# A Nanobody on the Terminal Face of a MepB Family Protein

The target is a MepB family protein from Facklamia, possibly one domain of a longer chain. The binder is a nanobody of 122 residues, and both chains are numbered sequentially from their first residue.

Target sequence: MLVIKSKQMIMTYLKINDWLNEVENIEFENQNSEYEGCSFIYKDALYRARMAKITPKKKGAFVAIWQKGKNGKNEPFSVSDSNERLLIGVREENQTGIFDFPVHILENKGLYKSSRFKGKMGFRLYPSWVDELNETAKKSQKWQNDYFTQLSNE

Starting binder sequence: QVQLQESGGGLVQPGGSLTLSCAASGYTDDILQMGWFRQAPGKENEGVAAIKGDGGTQTYADSVKGRFTISRDNAKDTVYLRMNSLKPEDTAIYYCASLVRDIEKRGSQVYWGQGTQVTVSS

Backbone model:
């Protein structure tokens, strides 16, 4: 079976969708290093990418979506470009997948900061392989899975 | 779901040719795209070529453009990779991949074949 490492997960996902394009202007983040954050340009759109963390005592995964603001305090992400996308990789044992969220979905869910919502510093993700969720988590999984691609399952 | 079976790998001299095939079985009507990845020892995997489910769009990595051709036989749900002018750097395990819509769980799923070895050696 093909081994897909964390960095390669994102590149594999992009190549499955469009094999000729290359990432541009890749910038690595100093904050939230455990989430392997970076940003880049792909197909003329800004991407922010992160790896979520599996939490042993809670189902699903968690990802931080904050940055340092101009005042030096941590603040949630806000939309800088209508074409922006947030990519979040998840690895749990041999199961891997990518969430690819358009930013307008994140605004509508109150996850990104906007005029309607203050945004959040992080949130939980429920890949399609996660079972036995309570009703609140099931609702989250349902809408999140519209944006999910499972890359492998062993 | 979808099962993929590759064949056609082997040992070939530089400048030679091989054709790989990937037969899909199972619920193949939901396949959105099929393609090939490869991984050489000690290297990261790389995409090689893909063909979309509409049958018209083919894409290639720069390293193989002009030498490799991907095609699809919709009647047999089989994808072919014709490799010409092979070079030692083409040596790798070649994996077939399919992107499939997951109607039950929503979203998509990638299925992988087991891989077929291609060795280009003088």
């Amino acid at each position: 079976m093909l081994v897909i490492k964390s960095k390669q997960m994102i590149m594999t996902y992009l190549k499955i969708n469009d094999w000729l394009n290359e990432v541009e202007n890749i910038e690595f983040e100093n904050q939230n290093s455990e989430y392997e954050g970076c940003s880049f340009i792909y197909k003329d759109a800004l991407y922010r990418a992160r790896m979520a963390k599996i939490t042993p005592k809670k189902k699903g995964a968690f990802v931080a979506i904050w940055q340092k603001g101009k005042n030096g305090k941590n603040e949630p992400f806000s939309v800088s470009d209508s074409n922006e996308r947030l990519l979040i990789g998840v690895r749990e044992e041999n199961q891997t997948g990518i969430f690819d969220f358009p930013v307008h979905i994140l605004e509508n869910k109150g996850l990104y900061k906007s005029s309607r919502f203050k945004g959040k510093m992080g949130f939980r993700l429920y890949p399609s392989w996660v079972d036995e969720l309570n009703e609140t988590a099931k609702k989250s999984q349902k809408w999140q899975n519209d944006y999910f691609t499972q890359l492998s399952n062993e | 779901q979808v099962q993929l079976q590759e064949s056609g790998g082997g040992l070939v001299q530089p400048g030679g040719s091989l054709t790989l095939s990937c037969a899909a079985s199972g619920y193949t009507d939901d396949i959105l795209q099929m393609g090939w990845f490869r991984q050489a020892p000690g290297k990261e995997n790389e995409g090689v070529a893909a063909i979309k489910g509409d049958g018209g769009t083919q894409t290639y990595a720069d390293s193989v453009k002009g030498r490799f051709t991907i095609s699809r036989d919709n009647a047999k749900d089989t994808v072919y990779l014709r490799m010409n002018s092979l070079k030692p750097e083409d040596t790798a395990i070649y994996y077939c991949a399919s992107l499939v819509r997951d109607i039950e769980k929503r979203g998509s799923q990638v299925y992988w074949g087991q891989g077929t070895q291609v060795t280009v050696s003088s």

Every structure here is a computed model, and every verdict on binding is read from a predicted interface, not from a measurement.

## The site

The modelled site brings together the two ends of the target chain. From the beginning come Met1, Leu2 and a helix carrying Thr12, Lys15 and Ile16, with Trp19 and Leu20 just beyond it. From the end come Lys142, Asn145 and Asp146 on a helix, a short strand of Phe148, Thr149 and Gln150, and the tail from Leu151 to Glu154. The surface is therefore mixed: greasy patches, exposed strand backbone, and charges of both signs.

The binder covers it mostly with CDR3. In the starting model, the backbone of its residues 107, 108 and 110 hydrogen-bonds with the backbone of target residues Asn145, Phe148 and Gln150. Binder Arg106 forms a salt bridge with target Asp146, and binder Val110 sits against target Ile16 and Leu151. Framework residues Phe37, Asn45, Tyr95 and Trp112 add contacts around the target's first residues and first helix. This starting binder is the first working design, and each variant below is compared with the working design of its moment.

## V110I

Taken on its own, V110I appeared binding-neutral in the prediction, and the working design stayed as it was. Val110, in CDR3, rested against the target's Ile16 and Leu151 while its backbone hydrogen-bonded with that of Gln150. Ile110 kept all of this and also reached Thr149. Isoleucine is only one carbon larger and just as greasy, which probably explains why the pocket accepted it. Small rearrangements elsewhere, including a new hydrogen bond from binder Tyr111 to target Glu154 and a lost contact between binder Asn45 and target Leu2, brought no predicted net change.

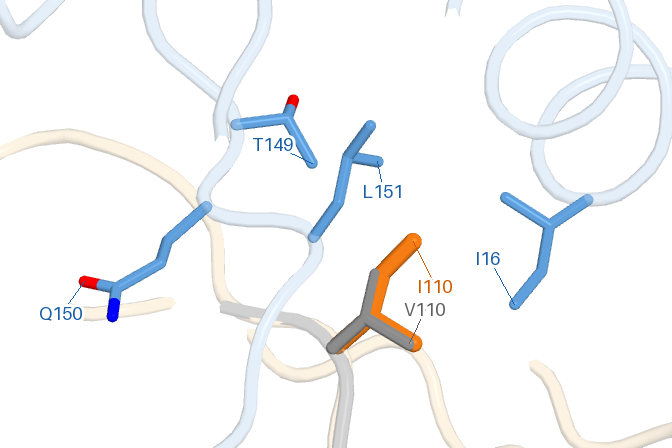
Close-up of V110I, with the old side chain in gray, the new one in orange, and target residues Ile16, Thr149, Gln150 and Leu151 in blue. Throughout, dashed lines are the polar contacts of just the one model drawn; the text counts only contacts that most of the models share.

## L99V

The binder was altered by L99V, and its predicted grip on the target was kept as it was. The swap was not carried forward. Leu99, in CDR3, lay against target Ile16; the shorter Val99 only grazed it. Both side chains are greasy, so the loss was probably modest. The model also showed a backbone hydrogen bond from binder Asn45 to target Lys15 and a salt bridge between binder Lys105 and target Asp131, either of which may have helped to offset it.

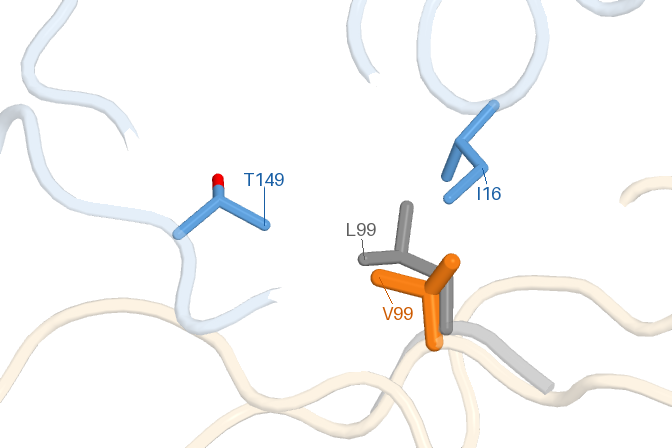
Close-up of L99V beside target residues Ile16 and Thr149.

## T57S and G107S

Together, T57S and G107S likely made the binder tighter than the working design, by a plain margin in the prediction. The pair was carried forward, so the working design now had Ser57 and Ser107. Residue 57, in CDR2, had no lasting contact with the target before or after. Residue 107, in CDR3, changed more visibly: Gly107 had offered only a backbone hydrogen bond to Asn145, whereas Ser107 lay against both Asn145 and Phe148. That bond was no longer listed. The contacts point towards the new side chain at 107 as the likelier source of the gain, but the two swaps were not tested apart.

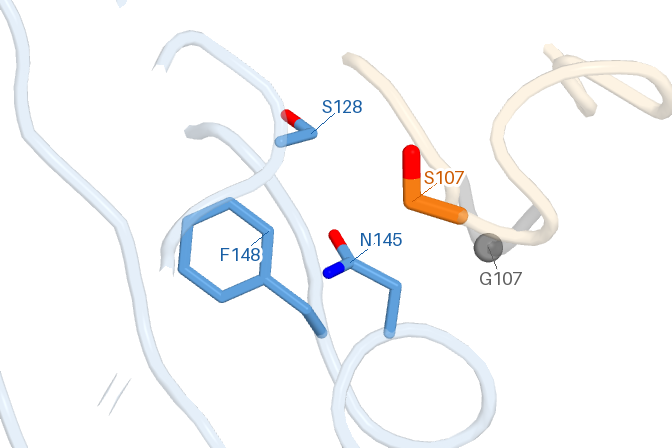
Close-up of G107S beside target residues Ser128, Asn145 and Phe148.

## S107D and Y111L

Taken together, S107D and Y111L appeared to disfavor binding in the prediction, and the working design was retained. Asp107 still lay against target Asn145 and Phe148 and even gained hydrogen bonds to Ser128 and Gln150. Leu111, like Tyr111 before it, made only slight contact with target Asn153. Nearby, binder Arg106 lost its packing against target Lys142. The contacts do not readily explain the decline. One possibility is that the charged aspartate gave up more contact with water than its new hydrogen bonds repaid, but the variant cannot say which swap did the harm.

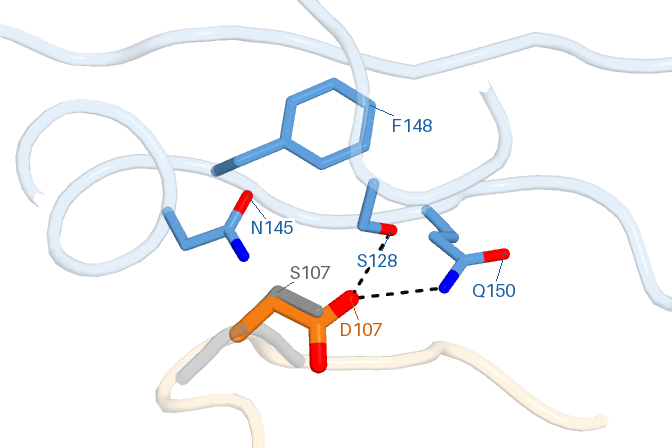
Close-up of S107D beside target residues Ser128, Asn145, Phe148 and Gln150.

## Q33P

The binder was altered by Q33P, and its predicted hold on the target was neither tightened nor loosened. The working design kept Gln33. This CDR1 residue lay against target Trp19; Pro33 leaned on the neighboring Leu20 instead. Around it, binder Phe37 also reached Leu20, binder Ala61 met Trp19, and binder Glu44 formed a salt bridge with target Lys15. One greasy contact seems to have stood in for another, so the position probably does not depend on glutamine's polar group.

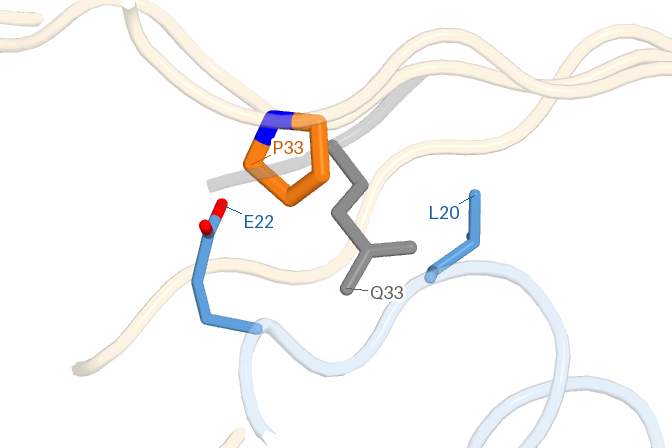
Close-up of Q33P, the old binder laid onto the new pose, with target residues Leu20 and Glu22.

## R106Y and Y111M

Together, R106Y and Y111M likely made the binder much looser than the working design, and neither was carried forward. Arg106, in CDR3, had formed a salt bridge and a backbone hydrogen bond with target Asp146 and had lain along Lys142, despite sharing that lysine's positive charge. Tyr106 only brushed Asn145 and Asp146. At 111, tyrosine's light contact with target Asn153 disappeared with methionine. The lost contacts agree with the large predicted drop, but they do not divide the blame between the two swaps.

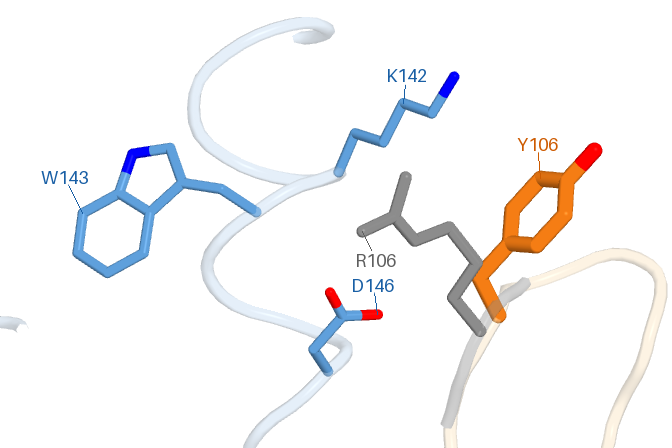
Close-up of R106Y beside target residues Lys142, Trp143 and Asp146.

## R106G and Q109Y

Taken together, R106G and Q109Y appeared binding-neutral in the prediction, so the working design stood. Gly106 gave up the arginine's salt bridge to target Asp146 and its contact with Lys142. Tyr109, by contrast, kept the glutamine's packing against target Gln150 and added a hydrogen bond to Ser128. Binder Arg101 also formed a salt bridge with Asp146, supplying a positive charge where Arg106 had been. These gains may have balanced the losses, though the pair does not show what either swap would do alone.

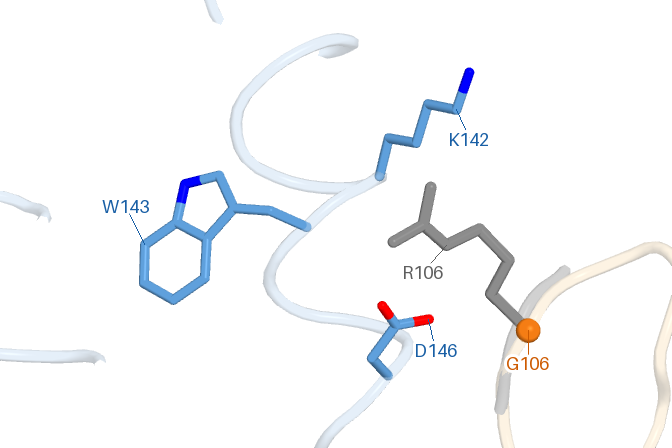
Close-up of R106G beside target residues Lys142, Trp143 and Asp146.

## Q109G

The binder was altered by Q109G, and its predicted grip on the target was loosened. The working design kept Gln109. In CDR3, this glutamine laid its side chain against target Gln150, the last residue of the strand. Gly109 has no side chain to do so and made only marginal contact there. The missing surface is a likely reason for the decline, and glycine's extra backbone freedom may have added to it.

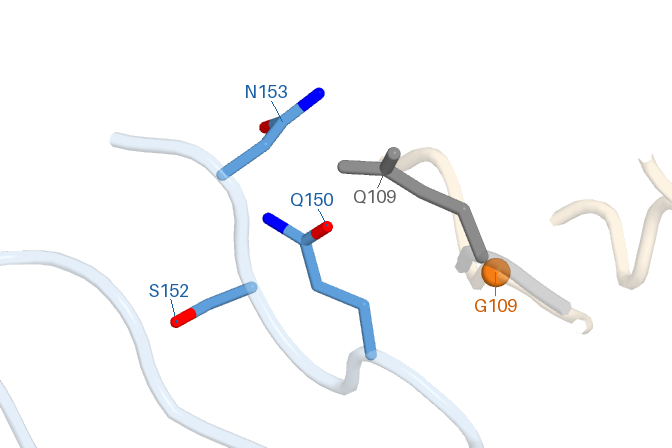
Close-up of Q109G beside target residues Gln150, Ser152 and Asn153.

## R101H

R101H likely made the binder neither tighter nor looser than the working design, which was left unchanged. Arg101, in CDR3, had only a faint contact with target Asp146, and His101 had no lasting contact at all. With so little at stake in the working model, the swap probably had little to lose.

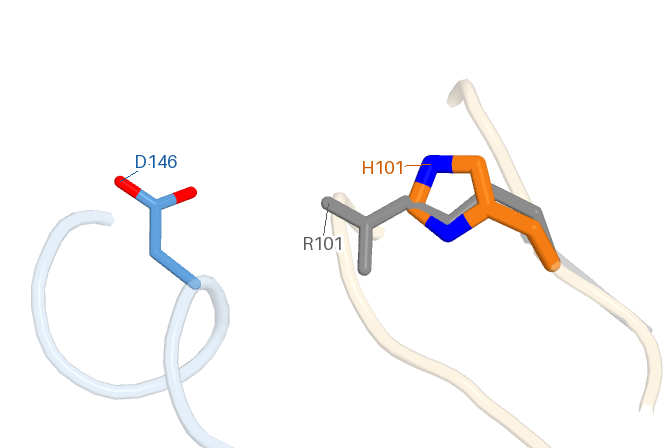
Close-up of R101H beside target residue Asp146.

## R101Y and Y111E

Taken together, R101Y and Y111E appeared to disfavor binding strongly in the prediction, and the working design was kept. Tyr101 lost the arginine's faint contact with target Asp146. Glu111 remained only lightly in touch with target Asn153. The damage extended further: binder Leu99 came away from target Ile16, and binder Arg106 lost its backbone hydrogen bond with Asp146. A negative charge at 111, near the target's acidic Glu154, may have been unwelcome, but the effects of the two swaps cannot be separated.

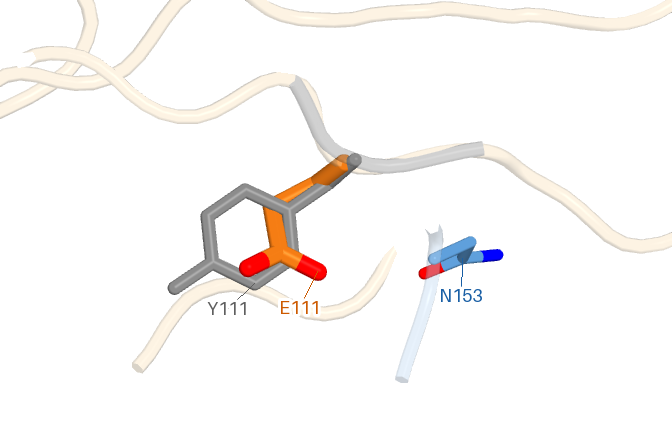
Close-up of Y111E beside target residue Asn153.

## V110W

The binder was altered by V110W, and its predicted grip on the target was greatly loosened. Valine stayed in the working design. Val110 had fitted against target Ile16 and Leu151, with its backbone bonded to that of Gln150. With Trp110, the modelling gave no placement reliable enough to interpret contact by contact. Tryptophan is greasy but far bulkier than valine, so it was probably too large for this enclosed spot.

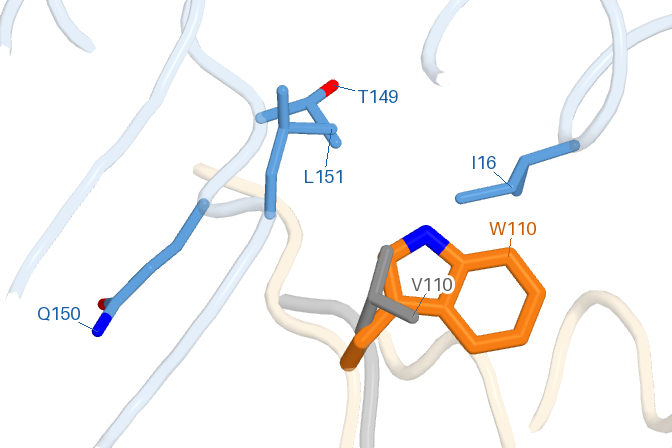
Close-up of V110W beside target residues Ile16, Thr149, Gln150 and Leu151.

## R106Y and S107Y

Together, R106Y and S107Y likely made the binder neither tighter nor looser than the working design, which kept Arg106 and Ser107. Tyr106 again lost the salt bridge to target Asp146. Tyr107, however, held on to Asn145 and Phe148 and extended to Ser128. Binder Tyr111 gained a hydrogen bond to target Glu154, and binder Trp112 met Asn153. The broader contact from Tyr107 may have paid for the lost arginine. R106Y was therefore not ruinous in every setting.

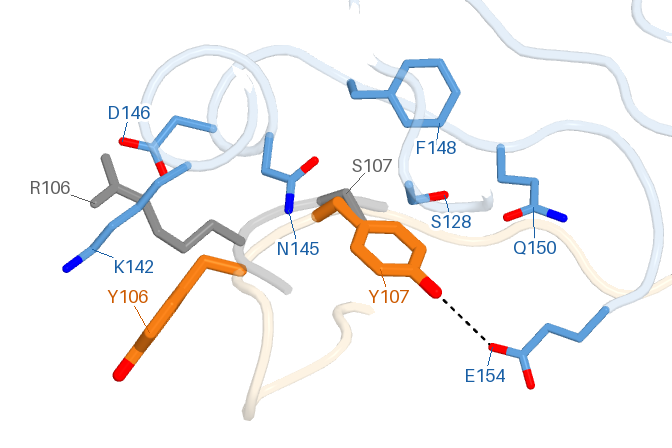
Close-up of R106Y and S107Y beside target residues Ser128, Lys142, Asn145, Asp146, Phe148, Gln150 and Glu154.

## S108V

Taken on its own, S108V appeared binding-neutral in the prediction and was not carried forward. Ser108, in CDR3, used its backbone to hydrogen-bond with target Phe148 and Gln150, and rested against Thr149. Val108 preserved all of these contacts. Elsewhere, binder Asn45 gained a hydrogen bond to target Lys15, while binder Arg106 lost its backbone bond to Asp146. Since backbone bonds do not rely on serine's hydroxyl, the side chain was probably free to change.

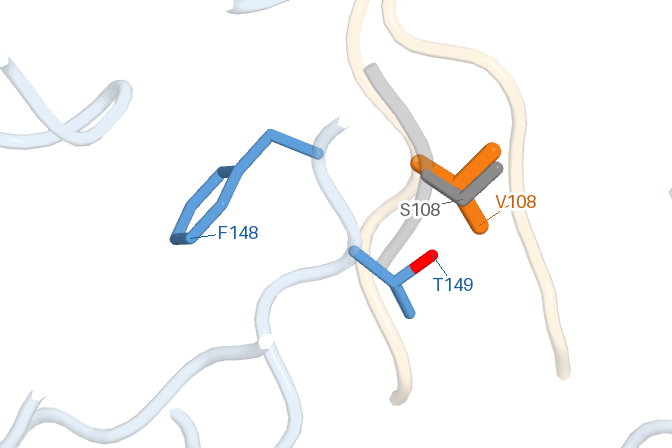
Close-up of S108V beside target residues Phe148 and Thr149.

## R106A

The binder was altered by R106A, and its predicted grip on the target was kept as it was. The working design retained arginine. Ala106 lost the salt bridge to target Asp146 and the packing against Lys142, but kept the backbone hydrogen bond with Asp146. The swap also removed a positive charge from beside the positive Lys142, and that relief may have offset the lost attraction.

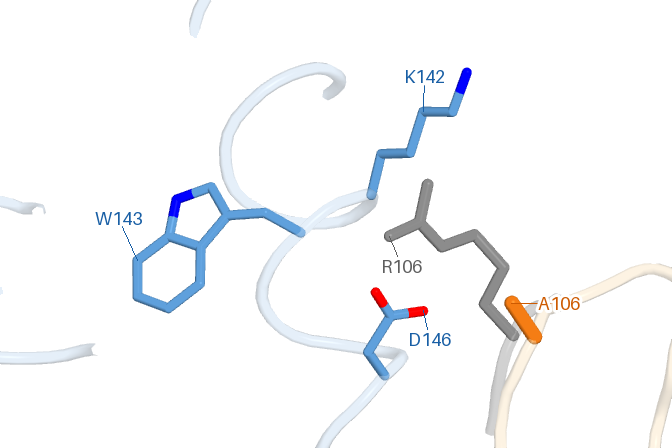
Close-up of R106A beside target residues Lys142, Trp143 and Asp146.

## K105N

K105N likely made the binder looser than the working design, so Lys105 was retained. This CDR3 lysine had only light contact with target Ser128 and Asn145. Asn105 gained a backbone hydrogen bond to Asn145, and binder Gln39 came to rest on target Leu2. On contacts alone, the variant might have been expected to hold its ground, and the model does not show why it fell. Asparagine is shorter and uncharged, so the loss of lysine's reach or charge is a possible cause.

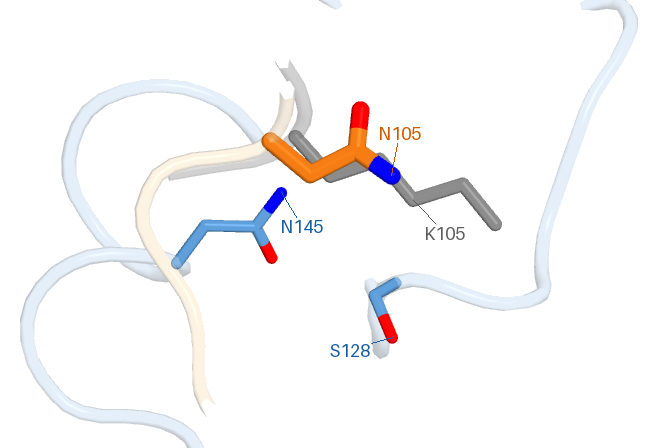
Close-up of K105N beside target residues Ser128 and Asn145.

## V110N

Taken on its own, V110N appeared to disfavor binding strongly in the prediction, and Val110 remained. The modelled pose was again too uncertain for its contacts to be read. Asparagine is close to valine in size but polar, and it would face target Ile16 and Leu151, which offer its amide little. That mismatch is the probable reason for the large predicted loss.

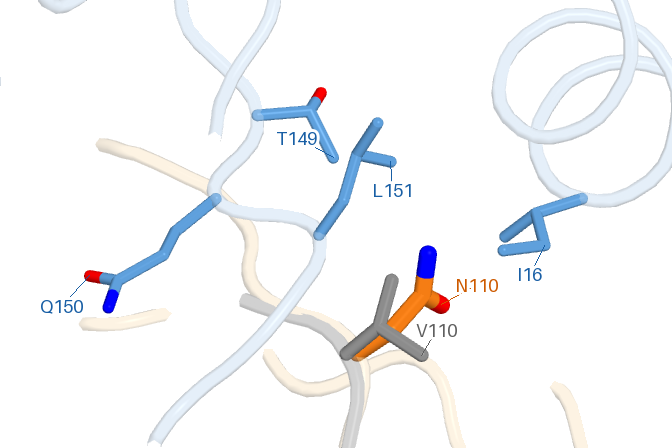
Close-up of V110N, the variant laid onto the earlier design's pose, with target residues Ile16, Thr149, Gln150 and Leu151.

## S108F

The binder was altered by S108F, and its predicted grip on the target was plainly tightened. The swap was carried forward, joining Ser57 and Ser107 in the working design. Phe108 kept the backbone hydrogen bonds with target Phe148 and Gln150 and the contact with Thr149. Binder Gln39 now rested on target Leu2, and binder Trp112 on Asn153. The listed contacts at 108 itself were unchanged in kind, but the large aromatic ring probably covered more of the strand than serine or valine could.

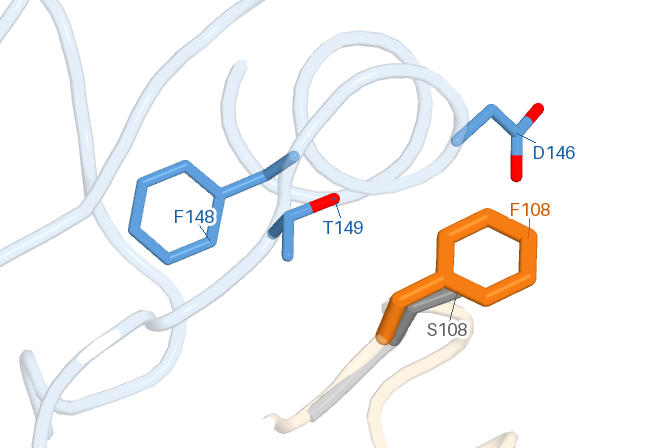
Close-up of S108F beside target residues Asp146, Phe148 and Thr149.

## The best design

The S108F variant was the overall best. It differs from the starting binder by T57S, G107S and S108F, and is predicted to bind far better than that start.

Final binder sequence: QVQLQESGGGLVQPGGSLTLSCAASGYTDDILQMGWFRQAPGKENEGVAAIKGDGGSQTYADSVKGRFTISRDNAKDTVYLRMNSLKPEDTAIYYCASLVRDIEKRSFQVYWGQGTQVTVSS

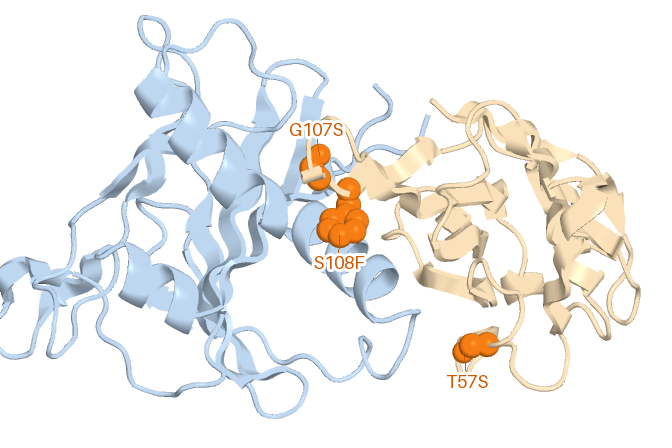
The whole final complex, with the target in pale blue, the binder in pale orange, and the side chains that differ from the start as orange spheres.

## What this target wants from a binder

The predictions favor a CDR3 that runs along the target's closing strand, pairing backbone with backbone, while its side chains fill the gaps on either side. Position 110 is the most exacting. It wants a mid-sized greasy side chain: valine and isoleucine served equally, while bulky tryptophan and polar asparagine were both predicted to be very costly.

At 108, a broad aromatic is favored; valine did no better than serine. At 109, a side chain that can cover target Gln150 is needed. Glutamine does this, tyrosine was tolerated alongside R106G, and glycine is best avoided. Serine at 107 is favored over glycine, with the reservation that it arrived with T57S. Aspartate there is doubtful, since it was tried only with Y111L.

Lysine at 105 is worth keeping, although the contacts do not show why. Tyrosine at 111 also looks worth keeping: leucine, methionine and glutamate there all accompanied predicted losses, but always beside a second swap. Arginine at 106 looks less essential than its salt bridge suggests, because alanine matched it.

Around this core, the predictions leave some freedom. Position 99 accepted leucine or valine, 33 accepted glutamine or proline, and 101 accepted histidine. Framework residues Phe37, Asn45, Tyr95 and Trp112 hold the target's first residues and first helix in the final model; they were never varied, so their importance is inferred from contacts alone.